# Shaping a nanobody against a NifU family assembly protein

The target is a bacterial SUF system NifU family Fe-S cluster assembly protein.

Target sequence: MVEQLDELYREVILDHFKNSSHHGALPGAQVNADGTNPLCGDEVAFHLKLDGDRIGQVRFEGKGCAISQATSSMLAQQLEGKTLPQARALIEALKGVMQGQDPDPDVDLGDLEALSGVRKFPVRVKCAALSWNVVESGLKEHVQQKHV

Starting nanobody sequence: EVQLVESGGGVVQPGGSLRLSCAASGFTFSDYDMHWVRQAPGKGPEWVSSIDEDGDLALYADSVKGRFTISRDNSKNTLYLQMNSLRPEDTALYYCARTNGFLIRVNGKFVGFDYSSQGTLVTVSS

Structure prediction before any mutation:
């Protein structure tokens, strides 16, 4: 799976898969979102604790392929400290890169840049996409509840 | 415009059978994975079953495995759910859904649909 990637990207992805500091539960999180791909069995949950419009802490839980778990770890790391508009911009930039666009120089993807090597493999793109779809849905629902 | 319209709900005694249908229009049906979801009174939505674009792969929630069969007919743009050996706990509003391949919940609320139908009521009672 990851052995088909450039060596540098593979090292980043495997490190996140094996050594995530953001894996686990987050008691008191205001946003708790989970998702599955029922046809392949990947599962991911994200827990976000917010301080106003800023994401203070992010944790994730899940099981599945190395790509889905590593993407979740990278995304959790990159989201911490972001405002909600910055988090949305990050997710949109990531979607663009996975669709073949050049990275937006105004958005720091951090370790998520390693996923650019995954876009060559459509099945692996879907593994990565579960994570940002879960986060995006969680943030969207949180914002809608604040306006109701 | 995208439409999903289901039918086949009703009242049935425990142990009975029903077949639900979901007619799709306004999109290329064969390009999408399709799903059945149910919502019992006073509970959150529960995933029931999924089927891939070609109908070659079907998956079921443990609570319905062995009793329910999902199928699709791409020539008729129709999704089906055959429900056998029905139990009172199967009582729910059943609806079909089109997704981009993911089933997502936020704070216990199921939100991951591109599009879903309005639902058909299934009541299992003596």
């Amino acid at each position: 799976m990851v052995e088909q990637l450039d060596e540098l990207y593979r090292e980043v992805i495997l490190d996140h898969f094996k050594n995530s500091s953001h894996h686990g539960a987050l008691p008191g999180a205001q946003v708790n979102a989970d998702g599955t791909n029922p046809l392949c069995g990947d599962e991911v949950a994200f827990h976000l604790k917010l301080d106003g419009d800023r994401i203070g802490q992010v944790r994730f839980e899940g099981k599945g392929c190395a790509i889905s778990q590593a993407t979740s770890s990278m995304l959790a790391q990159q989201l911490e400290g972001k405002t909600l508009p910055q988090a949305r911009a990050l997710i949109e930039a990531l979607k663009g890169v996975m669709q073949g666009q050049d990275p937006d120089p105004d958005v720091d993807l951090g370790d998520l840049e390693a996923l650019s090597g995954v876009r060559k493999f459509p099945v692996r793109v879907k593994c990565a996409a579960l994570s940002w779809n879960v986060v995006e849905s969680g943030l969207k629902e949180h914002v809608q509840q604040k306006h109701v | 415009e995208v439409q999903l319209v289901e039918s086949g709900g009703g009242v049935v005694q425990p142990g009975g059978s029903l077949r639900l249908s979901c007619a799709a229009s306004g999109f290329t049906f064969s390009d999408y994975d399709m799903h059945w979801v149910r919502q019992a009174p006073g509970k959150g939505p529960e995933w029931v079953s999924s089927i891939d674009e070609d109908g070659d792969l079907a998956l079921y929630a443990d609570s319905v495995k062995g009793r329910f069969t999902i199928s699709r007919d791409n020539s008729k743009n129709t999704l089906y759910l055959q429900m056998n050996s029905l139990r009172p706990e199967d009582t729910a509003l059943y609806y079909c859904a089109r997704t981009n391949g993911f089933l997502i919940r936020v704070n216990g609320k199921f939100v991951g649909f591109d599009y879903s139908s309005q639902g058909t009521l299934v009541t299992v009672s003596s």

The site spans a target strand from Asn32 to Asn37, a loop carrying Pro38 and Leu39, and a helical surface beginning at Lys126. Numbering runs sequentially along each chain, without an antibody scheme.

Every change is made in the binder, on the best design so far, called the template. All structures and binding outcomes here are computed predictions, with no measurements behind them.

## Round 1

Problem: Binder Asp52 only grazes target Leu39. Does Asp52Gly do anything to binding at all?

Solution: Not really; it is predicted to be neutral, and the template stays. Glycine still grazes Leu39, although binder Leu59 loses its contact there. The aspartate side chain probably contributes little.

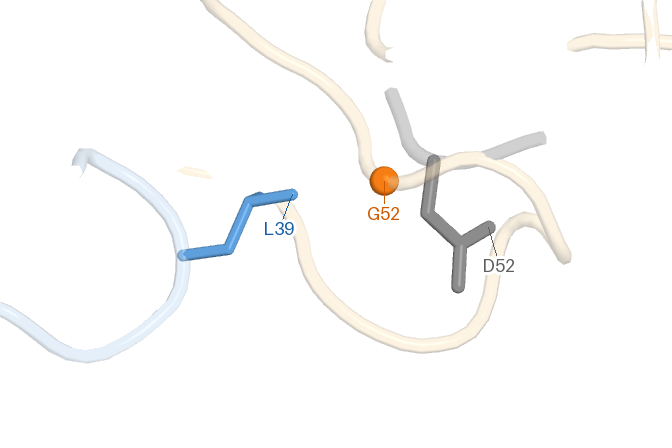
Asp52Gly beside target Leu39, with the old side chain gray, the new residue orange and the target blue. Only one of the repeated predictions is pictured each time, with dashes for its possible hydrogen bonds; the text follows the consensus of the predictions, so the two can differ.

## Round 2

Problem: Binder Ser50 and Gly101 skim the area around target Pro38, Phe102 rests on target Asn37 and the helix, and Asn107 hydrogen-bonds to the target backbone at Gln30 and Asn32. Would Ser50Arg, Gly101His, Phe102Arg and Asn107Thr together disrupt binding?

Solution: Yes, predicted binding is far worse, so none is kept. No reliable bound arrangement emerges. Putting charge in the aromatic ring's place may be costly, but no single change can be blamed.

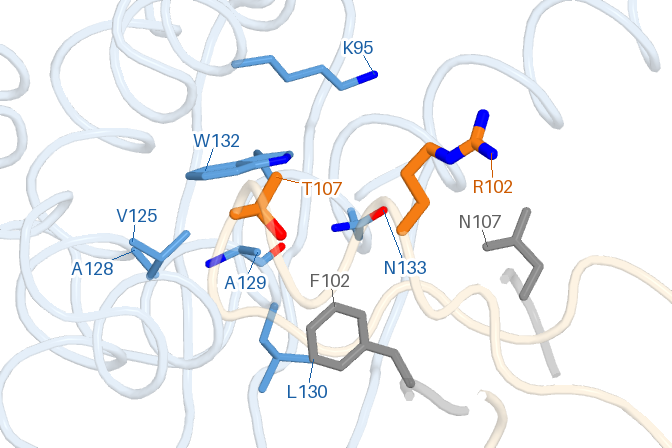
Phe102Arg and Asn107Thr laid onto the earlier pose, with target Ala129, Leu130 and Asn133.

## Round 3

Problem: Beside binder Phe102, Leu103 pairs backbones with target Thr36, and Ile104 lies against target Asn133, Val134 and Ser137. Could Asp52Tyr, Phe102Gln, Leu103Thr and Ile104Tyr weaken the interaction?

Solution: Yes, they are predicted to weaken it greatly and are dropped. The binder cannot be placed with confidence, perhaps because neighboring hydrophobic side chains are replaced all at once.

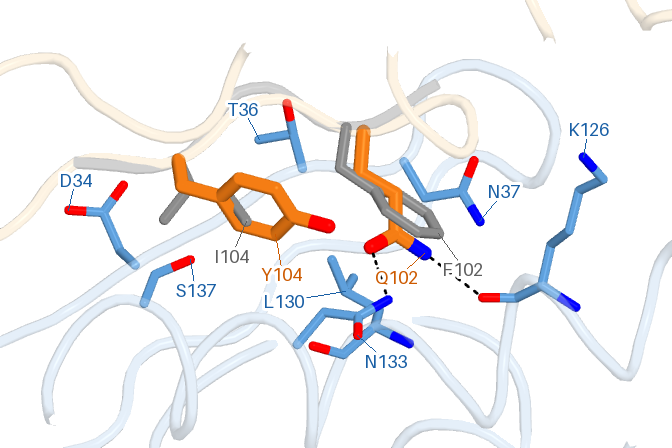
Phe102Gln and Ile104Tyr with target Thr36, Leu130, Asn133 and Ser137.

## Round 4

Problem: Binder Ser50, Gly101 and Leu103 border target Pro38, while Phe102 faces the helix. Would Ser50Arg, Gly101Leu, Phe102Tyr and Leu103Asp leave the nanobody binding any differently?

Solution: No, essentially no differently in the prediction, so the template stands. Tyr102 hydrogen-bonds to the target Lys126 backbone, and Asp103 keeps the backbone pairing. Arg50 finds no lasting contact, and packing on the target loop thins. Gains and losses may cancel.

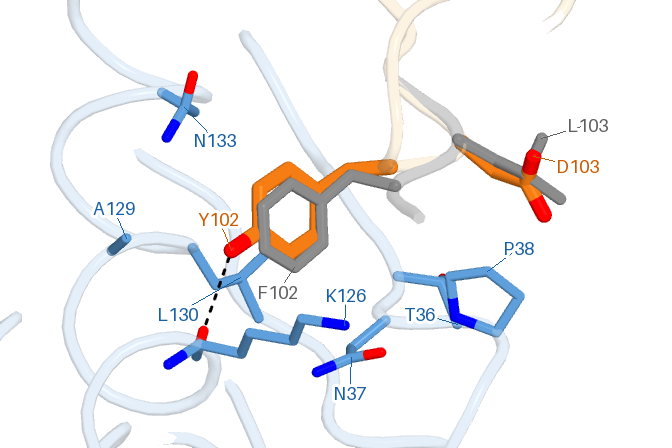
Phe102Tyr and Leu103Asp with target Thr36, Pro38, Lys126 and Leu130.

## Round 5

Problem: Binder Leu59 sits against target Pro38 and Leu39. Is Leu59Lys worth synthesizing for tighter binding?

Solution: Yes, likely; predicted binding improves, and this becomes the template. Lysine keeps those contacts, and binder Ser50 now settles against Leu39. Lysine's carbon chain may supply the packing while its charged tip stays in water.

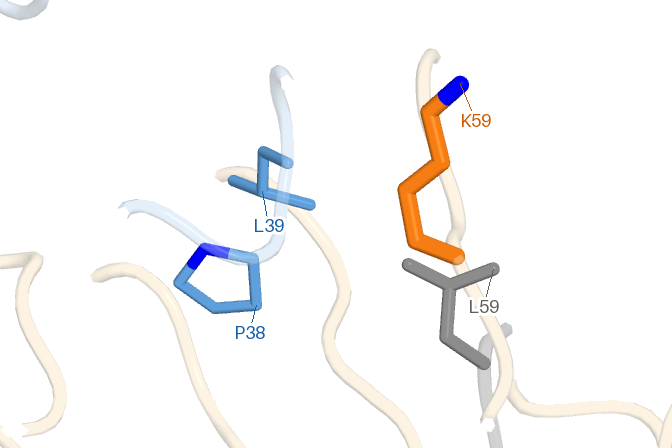
Leu59Lys beside target Pro38 and Leu39.

## Round 6

Problem: Binder Phe102 touches target Asn37, Lys126, Ala129, Leu130 and Asn133. Where does Phe102Tyr alone stand relative to the template?

Solution: Level with it in predicted binding, so it is not adopted. Tyrosine trades packing on Lys126 for a hydrogen bond to its backbone. The shared aromatic ring probably does most of the work.

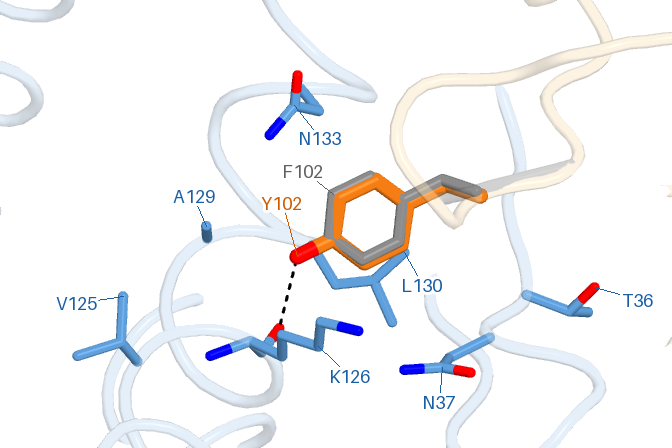
Phe102Tyr among target Asn37, Lys126, Ala129, Leu130 and Asn133.

## Round 7

Problem: Binder Lys59 lies along target Pro38 and Leu39. Does Lys59Trp affect binding?

Solution: Yes, it weakens predicted binding, and lysine stays. Tryptophan adds a hydrogen bond to the Pro38 backbone, but binder Trp47 and Ser50 lose Pro38, and Asp33 loses Leu39. The bulky ring seems to displace its neighbors from the loop.

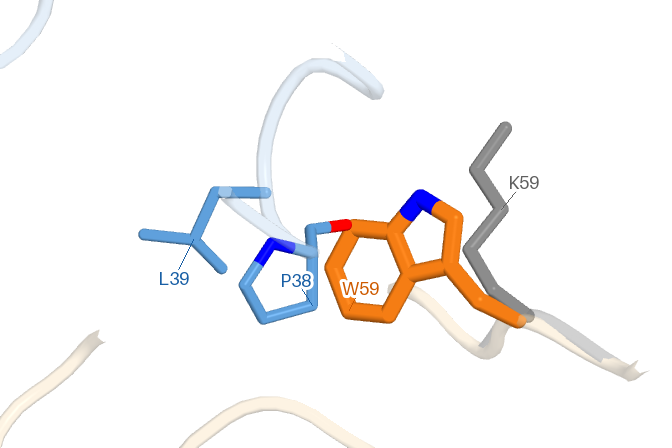
Lys59Trp at target Pro38 and Leu39, with the old binder laid onto the new pose.

## Round 8

Problem: Binder Val111 leans on target Glu141. Would Val111Lys disrupt binding?

Solution: No, modelled binding looks undisturbed, and the template is unchanged. Lysine forms a salt bridge with Glu141, which may only repay the cost of drawing both charges out of water.

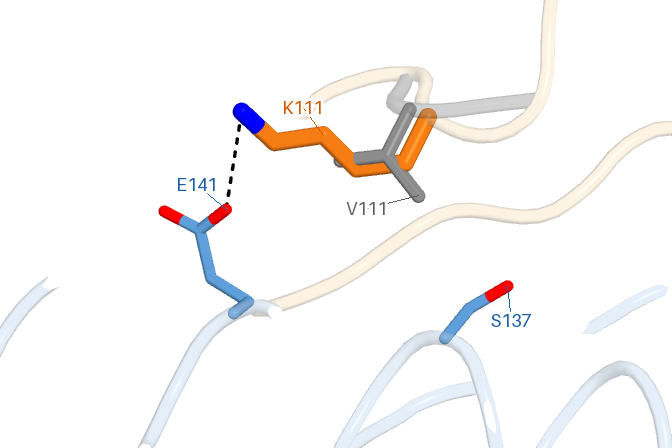
Val111Lys near target Ser137 and Glu141.

## Round 9

Problem: Binder Arg105 meets target Asp34 through backbone pairing, packing and a salt bridge. Could Arg105Lys weaken the interaction?

Solution: Unlikely; binding is expected to stay similar, and arginine remains. Only the backbone hydrogen bond survives, suggesting that the main chain matters more here than the salt bridge.

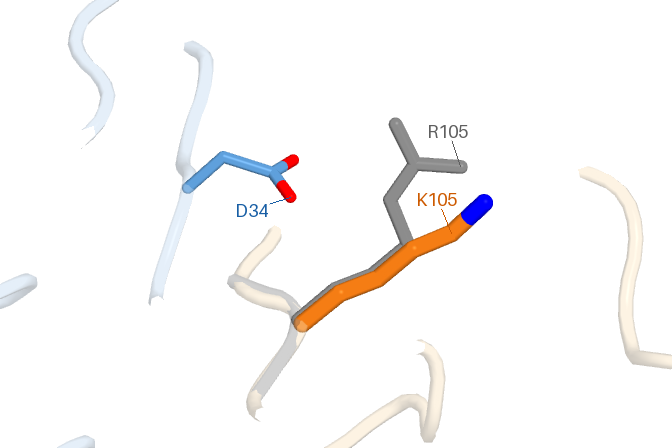
Arg105Lys opposite target Asp34.

## Round 10

Problem: Binder Asp33 and Lys59 contact the target loop, Ile104 the helix, and Arg105 the strand. Would Asp33Val, Lys59Leu, Ile104Pro and Arg105Lys make the nanobody bind differently?

Solution: Yes, far more weakly by prediction, and the set is discarded. No dependable complex is available to explain why. Undoing the helpful Lys59 while stiffening the backbone with proline may contribute.

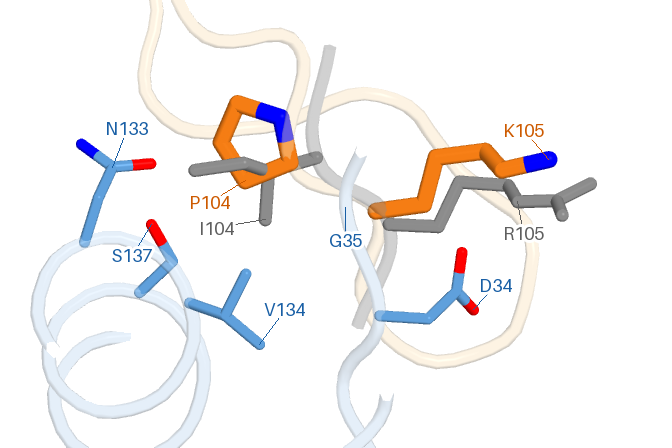
Ile104Pro and Arg105Lys with target Asp34, Asn133, Val134 and Ser137.

## Round 11

Problem: Binder Ile51 scarcely reaches target Leu39. Is Ile51Val worth making for tighter binding?

Solution: Probably not; computed binding looks unchanged, so isoleucine stays. Valine's contact is equally faint, as might be expected at the margin of the interface.

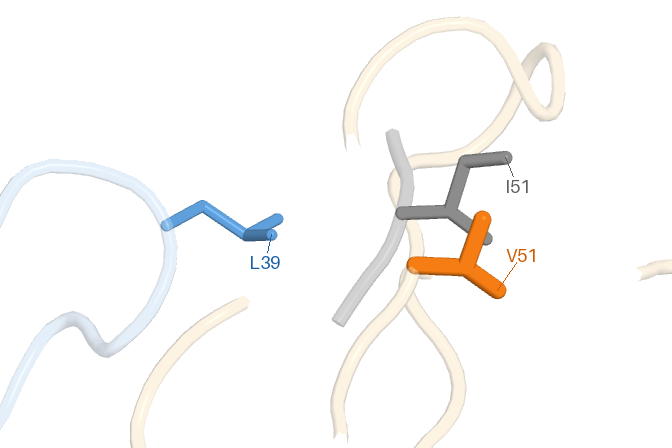
Ile51Val near target Leu39.

## Round 12

Problem: Binder Ser50 and Leu57 touch the target loop. Ile104 covers target Asn133, Val134 and Ser137, and Val106 covers target Ser137, Gly138 and Glu141. Where does a variant with Ser50Ile, Leu57Phe, Ile104Leu and Val106Lys stand?

Solution: Behind the template in predicted binding, so it is set aside. Lys106 gains a salt bridge to Glu141 and a hydrogen bond to the Gly138 backbone. However, packing on Ser137 goes, and binder Asp33, Lys59 and Asn107 lose contacts. These scattered losses may outweigh the new bonds.

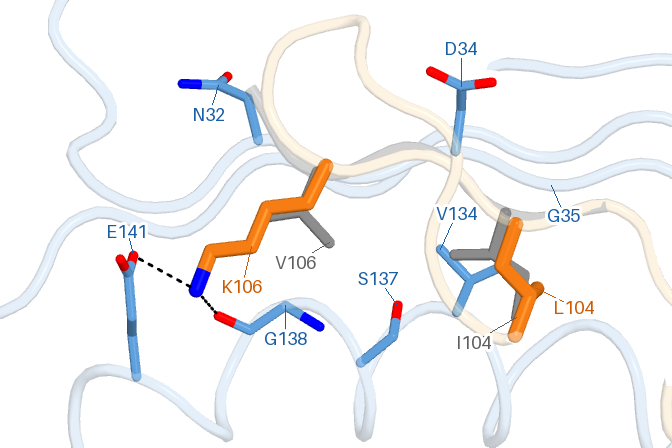
Val106Lys and Ile104Leu with target Val134, Ser137, Gly138 and Glu141.

## Round 13

Problem: Binder Phe102 and Ile104 hold the target helix, Asn107 bonds to target Asn32, and Phe110 has no stable target partner. Do Phe102Tyr, Ile104Leu, Asn107Asp and Phe110Tyr do anything to binding?

Solution: Yes, they strengthen predicted binding, and all enter the template. Tyr102 both packs against target Lys126 and bonds to its backbone. Leu104 keeps target Asn133 and Val134, Asp107 keeps the backbone pairing, and Tyr110 remains unengaged. Binder Lys59 loses target Pro38. The contacts do not clearly explain the gain, so credit belongs to the set.

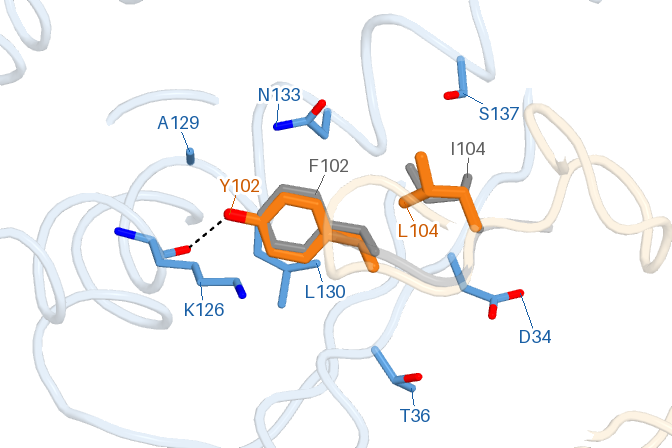
Phe102Tyr and Ile104Leu with target Lys126, Leu130, Asn133 and Ser137.

## Round 14

Problem: Binder Ser50 nestles against target Pro38 and Leu39. Would Ser50Leu disrupt binding?

Solution: Yes, modelled binding suffers, and serine stays. Leucine touches the same residues, but binder Asp33 loses Leu39 and Trp47 loses Pro38. Bulk pressed against the loop probably crowds them; the flexible arginine of round 4 may have swung aside.

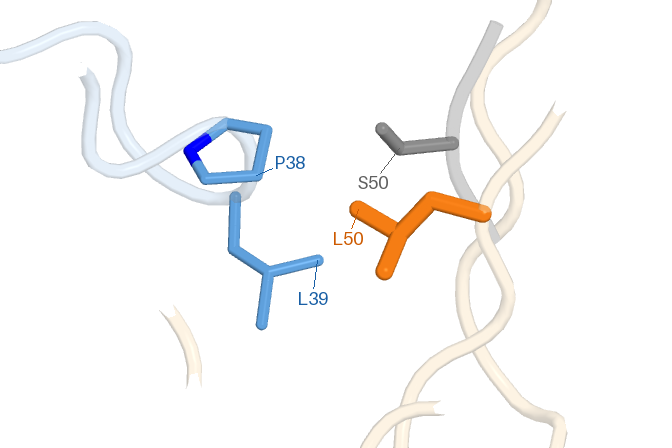
Ser50Leu beside target Pro38 and Leu39.

## Round 15

Problem: Binder Asp33 abuts target Leu39. Could Asp33Val alone weaken the interaction?

Solution: Unlikely; it is predicted to strengthen it, and valine joins the template. Val33 keeps Leu39, although binder Ser50 lets go of it. Binder Lys59 regains target Pro38, and Asn100 gains a backbone hydrogen bond to target Lys126. A small hydrophobic group plausibly suits leucine better than a carboxylate does.

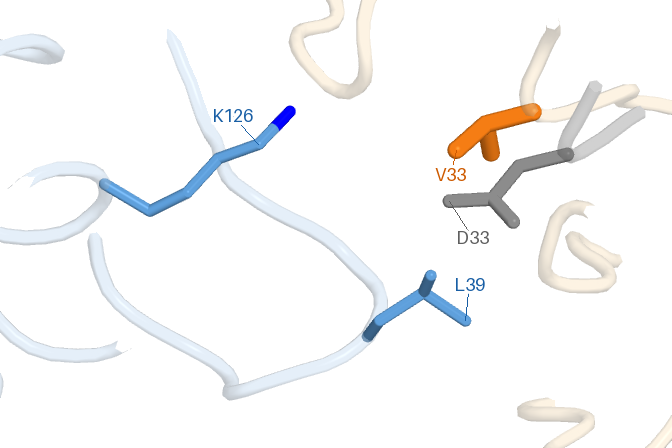
Asp33Val with target Leu39 and Lys126.

## Round 16

Problem: Binder Val33 now rests on target Leu39. Would Val33Tyr leave binding any different?

Solution: Yes, it is predicted to be weaker, so valine is retained. Tyrosine still touches Leu39, and the contacts offer no explanation. Its ring may be too large for a comfortable fit.

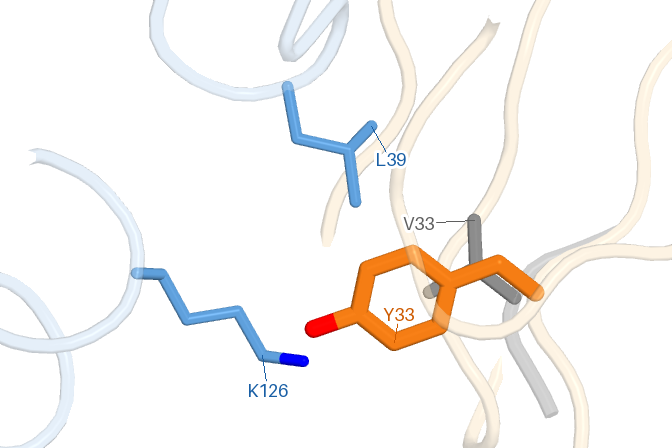
Val33Tyr with target Leu39 and Lys126.

## Round 17

Problem: Binder Gly101 lightly brushes target Thr36, Asn37, Pro38 and Lys126. Is Gly101Lys worth synthesizing for tighter binding?

Solution: No, it is expected to bind far worse, and glycine stays. The new lysine presses against target Lys126, which loses its hydrogen bond with binder Asn100. Since round 4 tolerates leucine here alongside other changes, charge repulsion is a likelier cause than size alone.

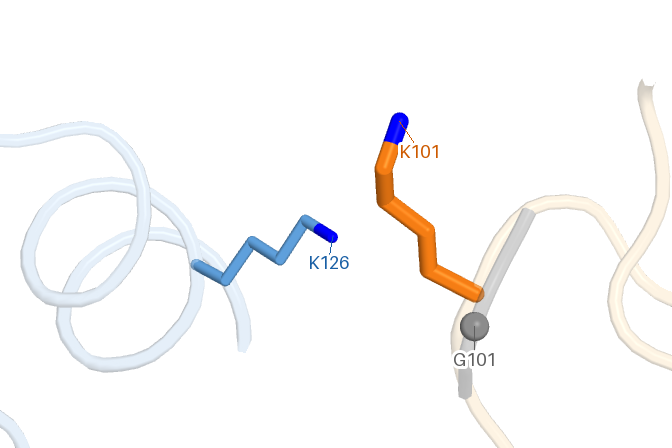
Gly101Lys beside target Lys126.

## Round 18

Problem: Binder Leu104 contacts target Asn133 and Val134. Where does Leu104Pro stand relative to the template?

Solution: About level in computed binding, so leucine remains. Proline contacts target Ser137 instead, while binder Asn100 loses its bond to target Lys126 and Val106 leaves target Gly138. Why these losses cost so little is unclear, but proline alone probably does not explain round 10.

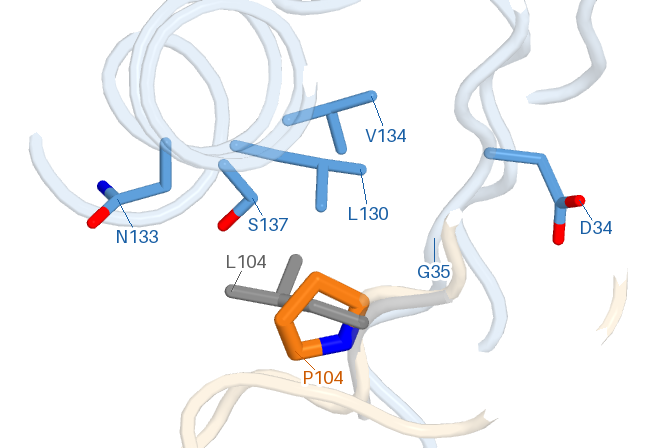
Leu104Pro with target Asn133, Val134 and Ser137.

## What this target wants

The best design comes from round 15 and carries Asp33Val, Leu59Lys, Phe102Tyr, Ile104Leu, Asn107Asp and Phe110Tyr. It is predicted to bind far better than the start, with moderate confidence in the modelled interface.

Final sequence: EVQLVESGGGVVQPGGSLRLSCAASGFTFSDYVMHWVRQAPGKGPEWVSSIDEDGDLAKYADSVKGRFTISRDNSKNTLYLQMNSLRPEDTALYYCARTNGYLLRVDGKYVGFDYSSQGTLVTVSS

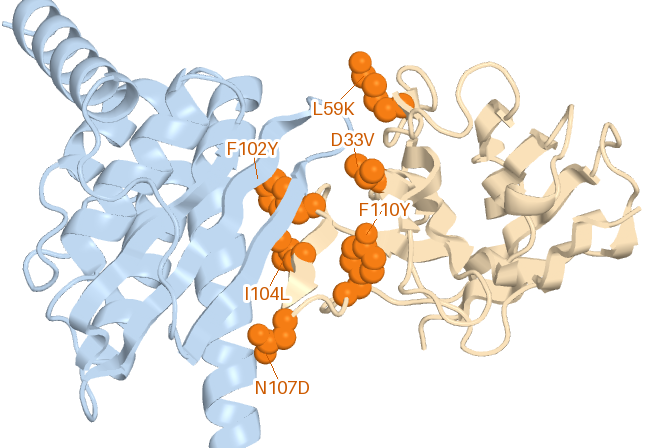
The final complex, with the target pale blue, the binder pale orange and side chains that differ from the start as orange spheres.

The predictions favor a binder whose backbone at positions 103, 105 and 107 pairs with target Thr36, Asp34 and Asn32, with some freedom in the side chains. Against the target helix, they favor an aromatic ring at binder position 102 and nonpolar side chains at 104 and 106.

Around target Pro38 and Leu39, they favor compact valine at binder position 33, small serine at 50 and flexible lysine at 59, alongside Trp47 and Leu57. They argue against packing extra bulk onto that loop, and against positive charge at binder position 101 beside target Lys126. Salt bridges to target Asp34 or Glu141 bring no clear predicted benefit.